# Review of minibinder variants against an N-acetyltransferase domain-containing protein

The target was an N-acetyltransferase domain-containing protein from Bacillota.

Target sequence, possibly one domain of the protein: MLKIRNVEMKDLPELVVIENLCFTKEEAASKEAFTSRIQIIPDSFFVAEKDGVIVGLVNGPVIETPFITDDLFDNIKANPASGGHQSILGLAVSPNIQKKGVASSLLAHLEKEARANIRETVTLTCKENLIRFYEKYGYINSGLSSSGHGGVTWHNMMKKLI

Starting binder sequence: MRRLFGEGFKYSIDELYEAIVDAAIKFIEEMGDEPDLREIVEMLRRGKEAKGEEAFDFLAEVARRAKEVRGEELGEFFLLIRLLLKMLREEN

This is the structural model for those sequences.
């Protein structure tokens, strides 16, 4: 029914569509950004597939600090074999299916893989209306991010894995 | 700048179709600016007004034309978009 797997390059067109359904054009990752992430961090880029159609995605590089910074989006490096902090740069689920457990399944899968590779935390930023969603899954609001993108307030969220 | 969870709108069926078409146009435009790709973009823009079952027939037509002018992979992309639309309408 719902299958979660690592991304493949053939997924790119569907991923671009989902990203643009879920985010404004100012927020959405570009085709080039996704191409780079598929090439460089496929081990931390997962897709949710239902009946052969991709319906969701989660991705982020493993980073040296427990906080996301703006330069991260331009300078993706391969993940270390172990350690570090698992970031989430994007968690997107197609509209009209978002309350069917797809987002939580993607998040759980990423956390499981991060634990298996001995990552210290999962770290992300989110808008205020998503704080309660992440708190439900064990994330702690770590304060305001320095990011001011789109005049929107971003909150740092973190979950310790070890 | 990154978003860590896309909060999808609750789309009406027609809004969902239009959003999917707009996303597909953006993807095709990012592939390049060639006459065959411009033809597909123009088809998509004209067919954005399709309603109900006409949307599915239209996406099938785009899939056939995309296959003819660009190949199997682009044709398959539009069939997958058609399946996505069907799934999202049924989950509504």
């Amino acid at each position: 029914m719902l299958k979660i797997r690592n991304v493949e390059m053939k997924d790119l067109p569907e991923l671009v569509v989902i990203e643009n359904l879920c985010f404004t054009k100012e927020e959405a990752a570009s085709k080039e950004a996704f191409t780079s992430r598929i090439q460089i961090i496929p081990d931390s880029f997962f897709v949710a597939e239902k009946d052969g159609v991709i319906v969701g995605l989660v991705n982020g590089p493993v980073i040296e600090t427990p906080f996301i910074t703006d330069d991260l989006f331009d300078n993706i490096k391969a993940n270390p074999a172990s350690g570090g902090h698992q970031s989430i740069l994007g968690l997107a689920v197609s509209p009209n299916i978002q309350k069917k457990g797809v987002a939580s399944s993607l998040l759980a899968h990423l956390e499981k893989e991060a634990r298996a590779n001995i990552r210290e935390t999962v770290t992300l930023t989110c808008k205020e209306n998503l704080i309660r969603f992440y708190e439900k899954y064990g994330y702690i609001n770590s304060g305001l991010s320095s990011s001011g993108h789109g005049g929107v307030t971003w909150h740092n969220m973190m979950k310790k894995l070890i | 700048m990154r978003r860590l969870f896309g909060e999808g709108f609750k789309y009406s069926i027609d809004e969902l179709y239009e959003a999917i078409v707009d996303a597909a146009i953006k993807f095709i435009e990012e592939m390049g600016d060639e006459p065959d790709l411009r033809e597909i973009v123009e088809m998509l823009r004209r067919g954005k007004e399709a309603k109900g079952e006409e949307a599915f027939d239209f996406l099938a037509e785009v899939a056939r034309r995309a296959k003819e002018v660009r190949g199997e992979e682009l044709g398959e992309f539009f069939l997958l978009i058609r399946l996505l639309l069907k799934m999202l309408r049924e989950e509504n």

Every structure here was predicted, and every binding outcome was inferred from those models rather than measured.

1. Leu80Arg, in the binder's fourth helix, left predicted binding about the same. Leucine had rested against target Glu14. Arginine kept that contact, adding a salt bridge to it and a hydrogen bond to the backbone of target Gly52 as the pose shifted. These polar links brought no net advantage, and the starting design remained the parent sequence.

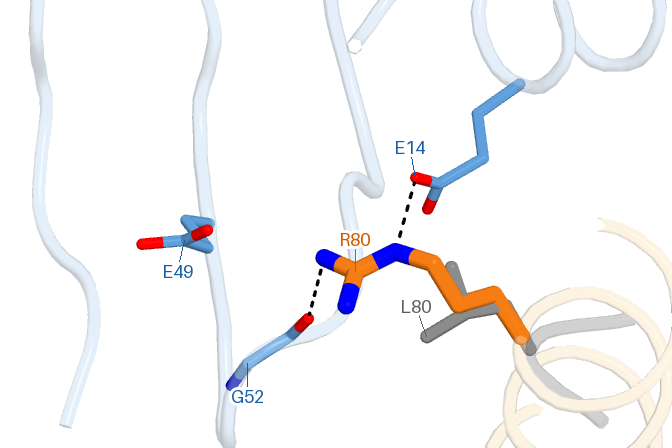
Leu80Arg near target Glu14, Glu49 and Gly52, with the old side chain gray, the new one orange and target residues blue. In every panel, a dashed line is a polar contact in that particular model; some don't hold up in repeat predictions, and the text doesn't count them.

2. Arg2Leu, in the binder's N-terminal loop, came out level in the prediction and was not kept. Arginine had lain against target Phe73, whereas leucine only grazed target Phe23, Leu91 and Leu130. The Phe73 contact therefore seemed dispensable in this background.

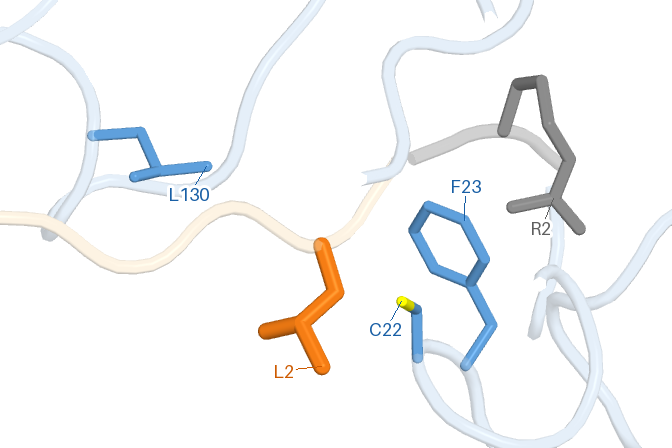
Arg2Leu near target Cys22, Phe23 and Leu130, with the old binder overlaid on the new pose.

3. With Leu4His, in the binder's first strand, predicted binding was essentially unchanged. Leucine had touched target Leu124 and shared a backbone hydrogen bond with target Leu91. Histidine lost that bond but kept Leu124, reached target Cys126, Leu130 and Tyr134, and hydrogen-bonded to Tyr134 and the backbone of target Thr125. Gains and losses may have cancelled, and Leu4 stayed.

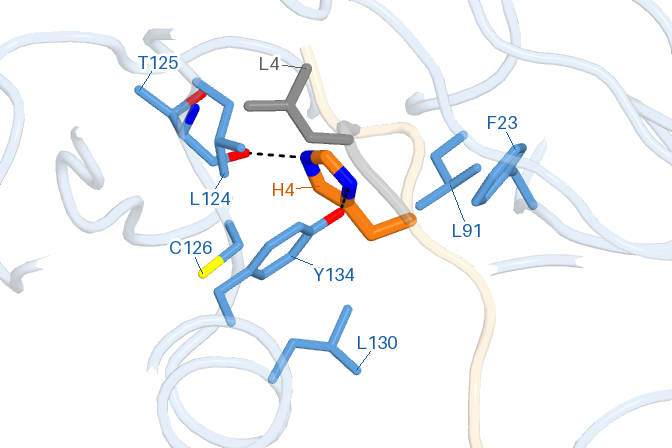
Leu4His among target Leu91, Leu124, Thr125, Cys126, Leu130 and Tyr134.

4. The Arg3Phe variant, altered in the same strand, was expected to bind about as well as the parent sequence. Arginine's packing against target Trp154 gave way to glancing contacts with target Phe23, Leu89, Gly90 and Trp154. The aromatic ring apparently found no snug site, and the substitution was dropped.

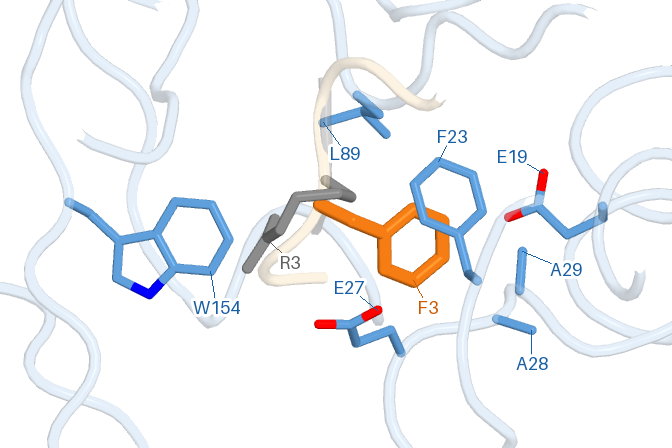
Arg3Phe with target Phe23, Glu27, Leu89 and Trp154.

5. Ala19Gln, in the binder's first helix, made no appreciable difference to predicted binding. Both side chains merely brushed target Leu21, suggesting a position at the interface's edge, where extra length offered little. Binder Leu16 gained a contact with target Pro95, but the parent sequence stood.

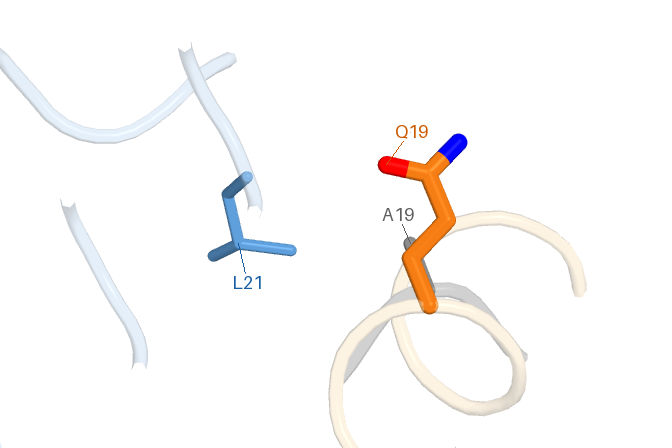
Ala19Gln beside target Leu21.

6. Arg3Asn and Phe5Tyr, made together in the binder's strand, came out even with the parent sequence in the prediction. Position 3 exchanged target Trp154 for packing and a hydrogen bond with target Tyr134. Tyr5 preserved the backbone bond to target Leu91 and contacts with target Leu91, Ala103 and Leu130, but lost target Phe133 and Tyr134. Neither substitution was carried forward.

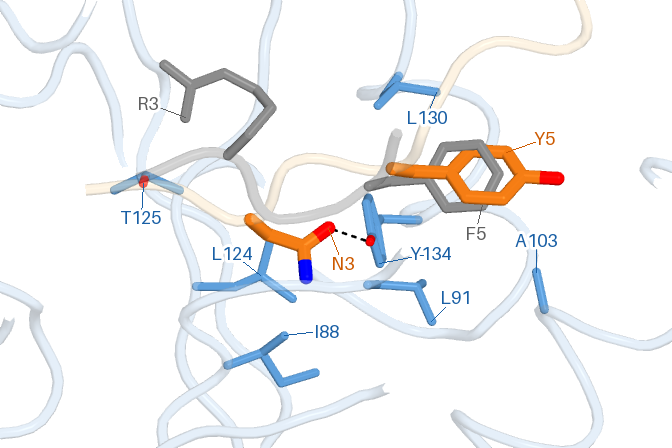
Arg3Asn and Phe5Tyr with target Leu91, Ala103, Leu130 and Tyr134.

7. Phe5Glu left predicted binding roughly where it was and was set aside. Phenylalanine's hydrophobic contacts and its backbone bond to target Leu91 disappeared. In a shifted pose, glutamate met target Gln98 and hydrogen-bonded to the backbone of target Lys99, while binder Arg2 reached target Phe23. Tolerance of so drastic a change suggested that this segment could settle in several ways.

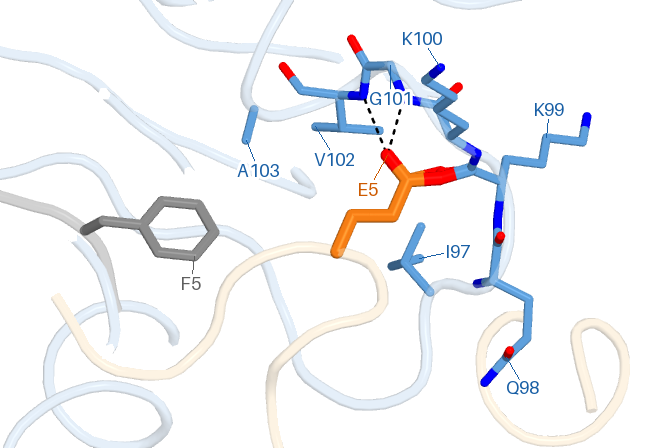
Phe5Glu near target Gln98, Lys99 and Ala103, with the old binder superimposed on the new pose.

8. Combining Arg2Ile with Arg3Glu gave a variant expected to bind much like the parent sequence. The arginines' contacts with target Phe73 and Trp154 were replaced by Ile2 against target Phe23 and a hydrogen bond from the Glu3 backbone to target Gln98. The two positive charges appeared unnecessary, but the pair of substitutions was not adopted.

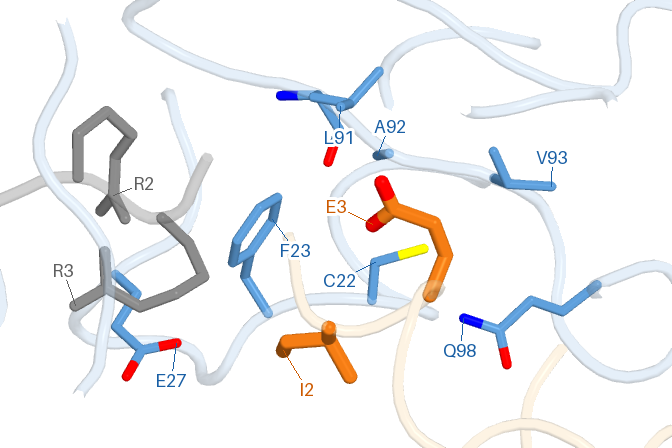
Arg2Ile and Arg3Glu near target Phe23, Leu91 and Gln98, with the old binder overlaid on the new pose.

9. Ile81Leu, in the binder's fourth helix, made predicted binding stronger. Both isomers sat against target Val17, and binder Leu16 picked up target Pro95. That contact had also appeared with Ala19Gln without benefit, so the contacts did not readily explain the gain. Leucine, which branches farther from the backbone, may have suited the helix or the local packing better. This variant became the parent sequence.

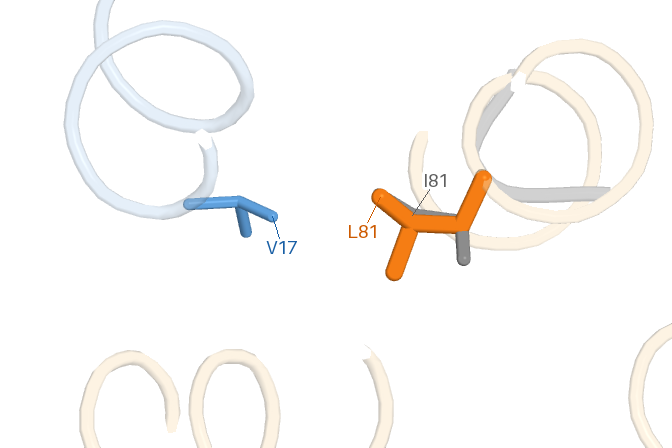
Ile81Leu beside target Val17.

10. After Glu30Asp, in the binder's first helix, predicted binding was about the same. Glutamate had leaned on target Lys31, which the shorter aspartate scarcely reached. Elsewhere, binder Leu4 gained a backbone hydrogen bond with target Leu91, perhaps offsetting the loss. Glu30 was retained.

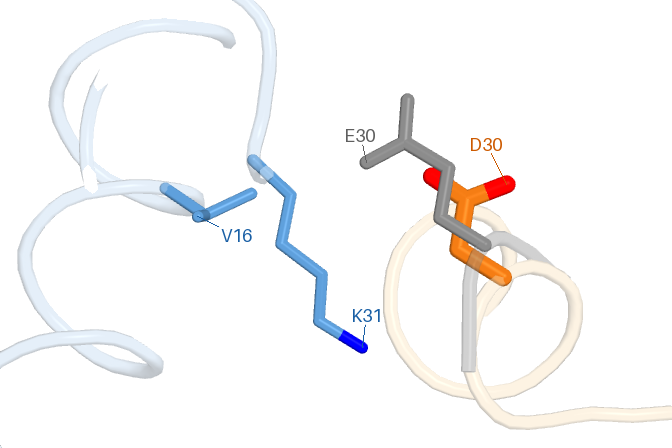
Glu30Asp with target Val16 and Lys31.

11. Met87Leu and Leu88Ala, both in the binder's fourth helix, together came out ahead in the prediction. Leu87 kept methionine's contacts with target Lys50 and Val53. Leu88 had packed against target Ser94 and Ile97, whereas alanine only skimmed target Pro95, Asn96 and Ile97. The pose shifted: binder Leu80 gained target Val53 as binder Leu84 lost it, and binder Glu91 gained packing with target Lys100. Reduced bulk may have let the helix seat better, although neither substitution could be credited alone. Both entered the parent sequence.

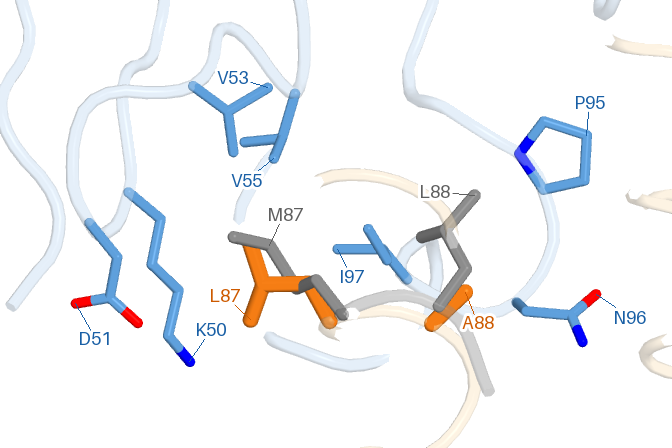
Met87Leu and Leu88Ala with target Lys50, Val53, Pro95, Asn96 and Ile97.

12. Phe27Glu in the binder's first helix, paired with Ala50Glu in a loop, made predicted binding weaker. Phenylalanine had covered target Pro13, Val16 and Lys31; glutamate lost Val16 while forming a salt bridge with Lys31. Binder position 50 had no consistent target contact before or after. Placing a charge on a largely nonpolar patch was the likelier cause, but the substitutions were not separated. Both were discarded.

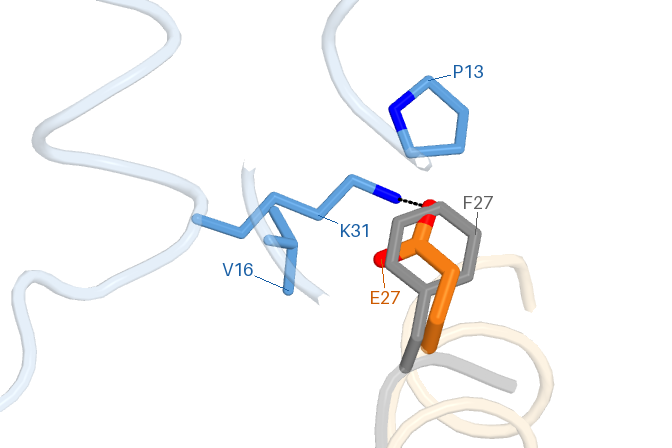
Phe27Glu with target Pro13, Val16 and Lys31.

13. Leu80Arg, now made in the updated parent sequence, again came out level in the prediction. Arginine formed its salt bridge with target Glu14 but gave up leucine's contact with target Val53, while binder Phe5 gained target Phe133. The charge pair may have done little more than repay the cost of shedding water. Leu80 stayed.

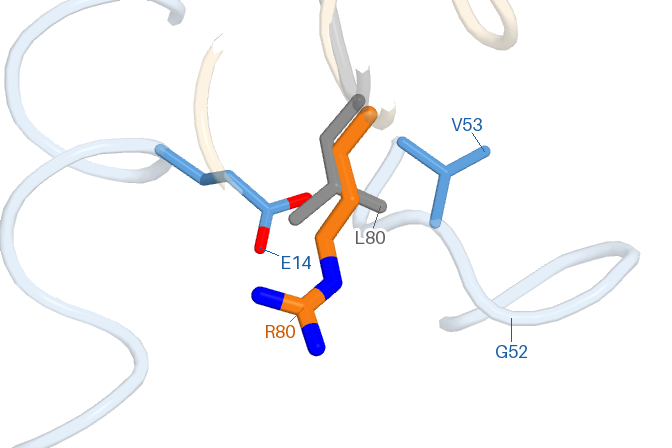
Leu80Arg with target Glu14, Gly52 and Val53.

14. The Phe27Val variant was expected to be a stronger binder, and it became the parent sequence. Valine held target Pro13 and Val16 but released target Lys31, which gained a hydrogen bond from the backbone of binder Glu30. Binder Met1 and Phe5 also picked up target Phe73 and Gln98, respectively, while binder Lys26 lost its hydrogen bond to target Asn20. A compact nonpolar side chain plausibly covered this patch without phenylalanine's bulk or glutamate's charge.

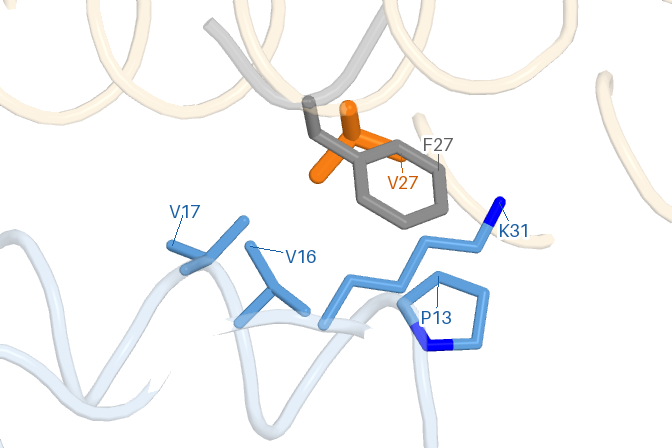
Phe27Val with target Pro13, Val16, Val17 and Lys31.

15. Gly6Glu, in the loop after the binder's strand, had little effect on predicted binding and was not kept. Both residues made only marginal contact with target Gln98, so the added carboxylate apparently found no partner. Binder Phe5 gained target Pro95, while binder Glu91 and Asn92 lost their respective links to target Ile97 and Asn96.

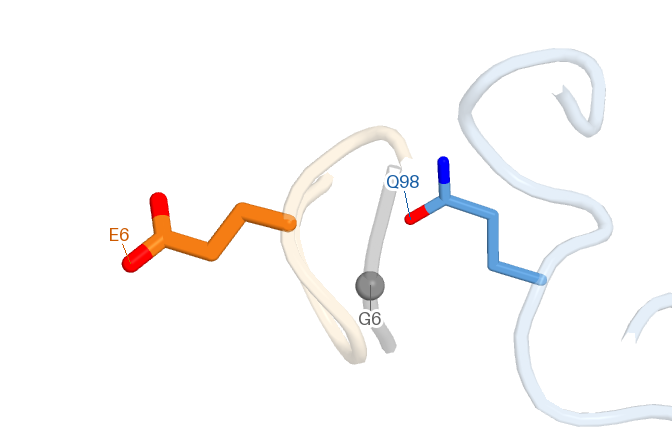
Gly6Glu near target Gln98, with the old binder superimposed on the new pose.

16. Ala23Leu, in the binder's first helix, came out behind in the prediction. Alanine had sat against target Val17, and leucine extended to target Asn20 and Leu21 as well. However, binder Lys26 lost its packing with Asn20, and binder Ile20 lost Leu21. The larger side chain seemed to displace its neighbors from an already close fit, and Ala23 was retained.

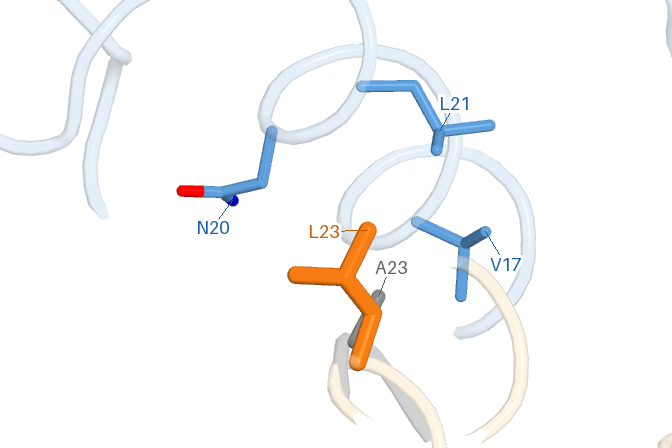
Ala23Leu with target Val17, Asn20 and Leu21.

The best design combined Phe27Val, Ile81Leu, Met87Leu and Leu88Ala. Its predicted binding was far stronger than that of the starting design, and its interface was modelled with confidence.

Final binder sequence: MRRLFGEGFKYSIDELYEAIVDAAIKVIEEMGDEPDLREIVEMLRRGKEAKGEEAFDFLAEVARRAKEVRGEELGEFFLLLRLLLKLAREEN

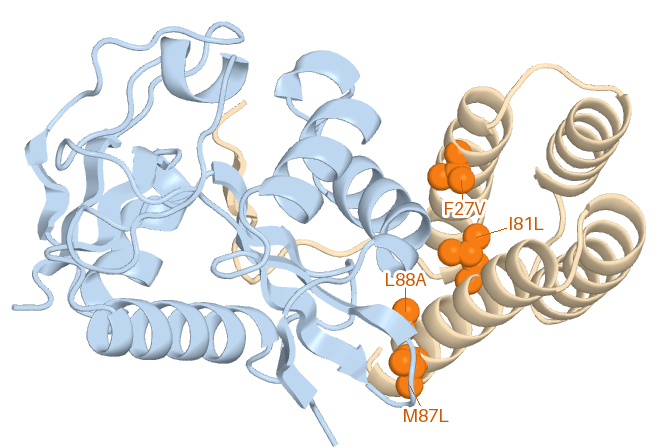
The whole final complex, with the target pale blue, the binder pale orange and side chains that differ from the start as orange spheres.

The predictions favored two binder helices presenting closely fitted nonpolar side chains. In the first, Leu16 and Ile20 met target Leu21, a small Ala23 faced target Val17, and a compact Val27 covered target Pro13 and Val16. In the fourth, Phe77 and Leu81 also met target Val17, while Leu80, Leu83 and Leu87 gathered around target Val53. Leu87 was favored as a pair with the small Ala88, and binder Glu91 supplied a salt bridge to target Lys50.

The binder's N-terminal strand added backbone hydrogen bonds with target Leu89 and Leu91, but showed no clear preference among the side chains tried. An extra salt bridge to target Glu14 brought no predicted gain either. The models argued against bulk at binder position 23 and, less certainly, against negative charge at position 27, where they preferred a modest hydrophobic side chain to an aromatic ring.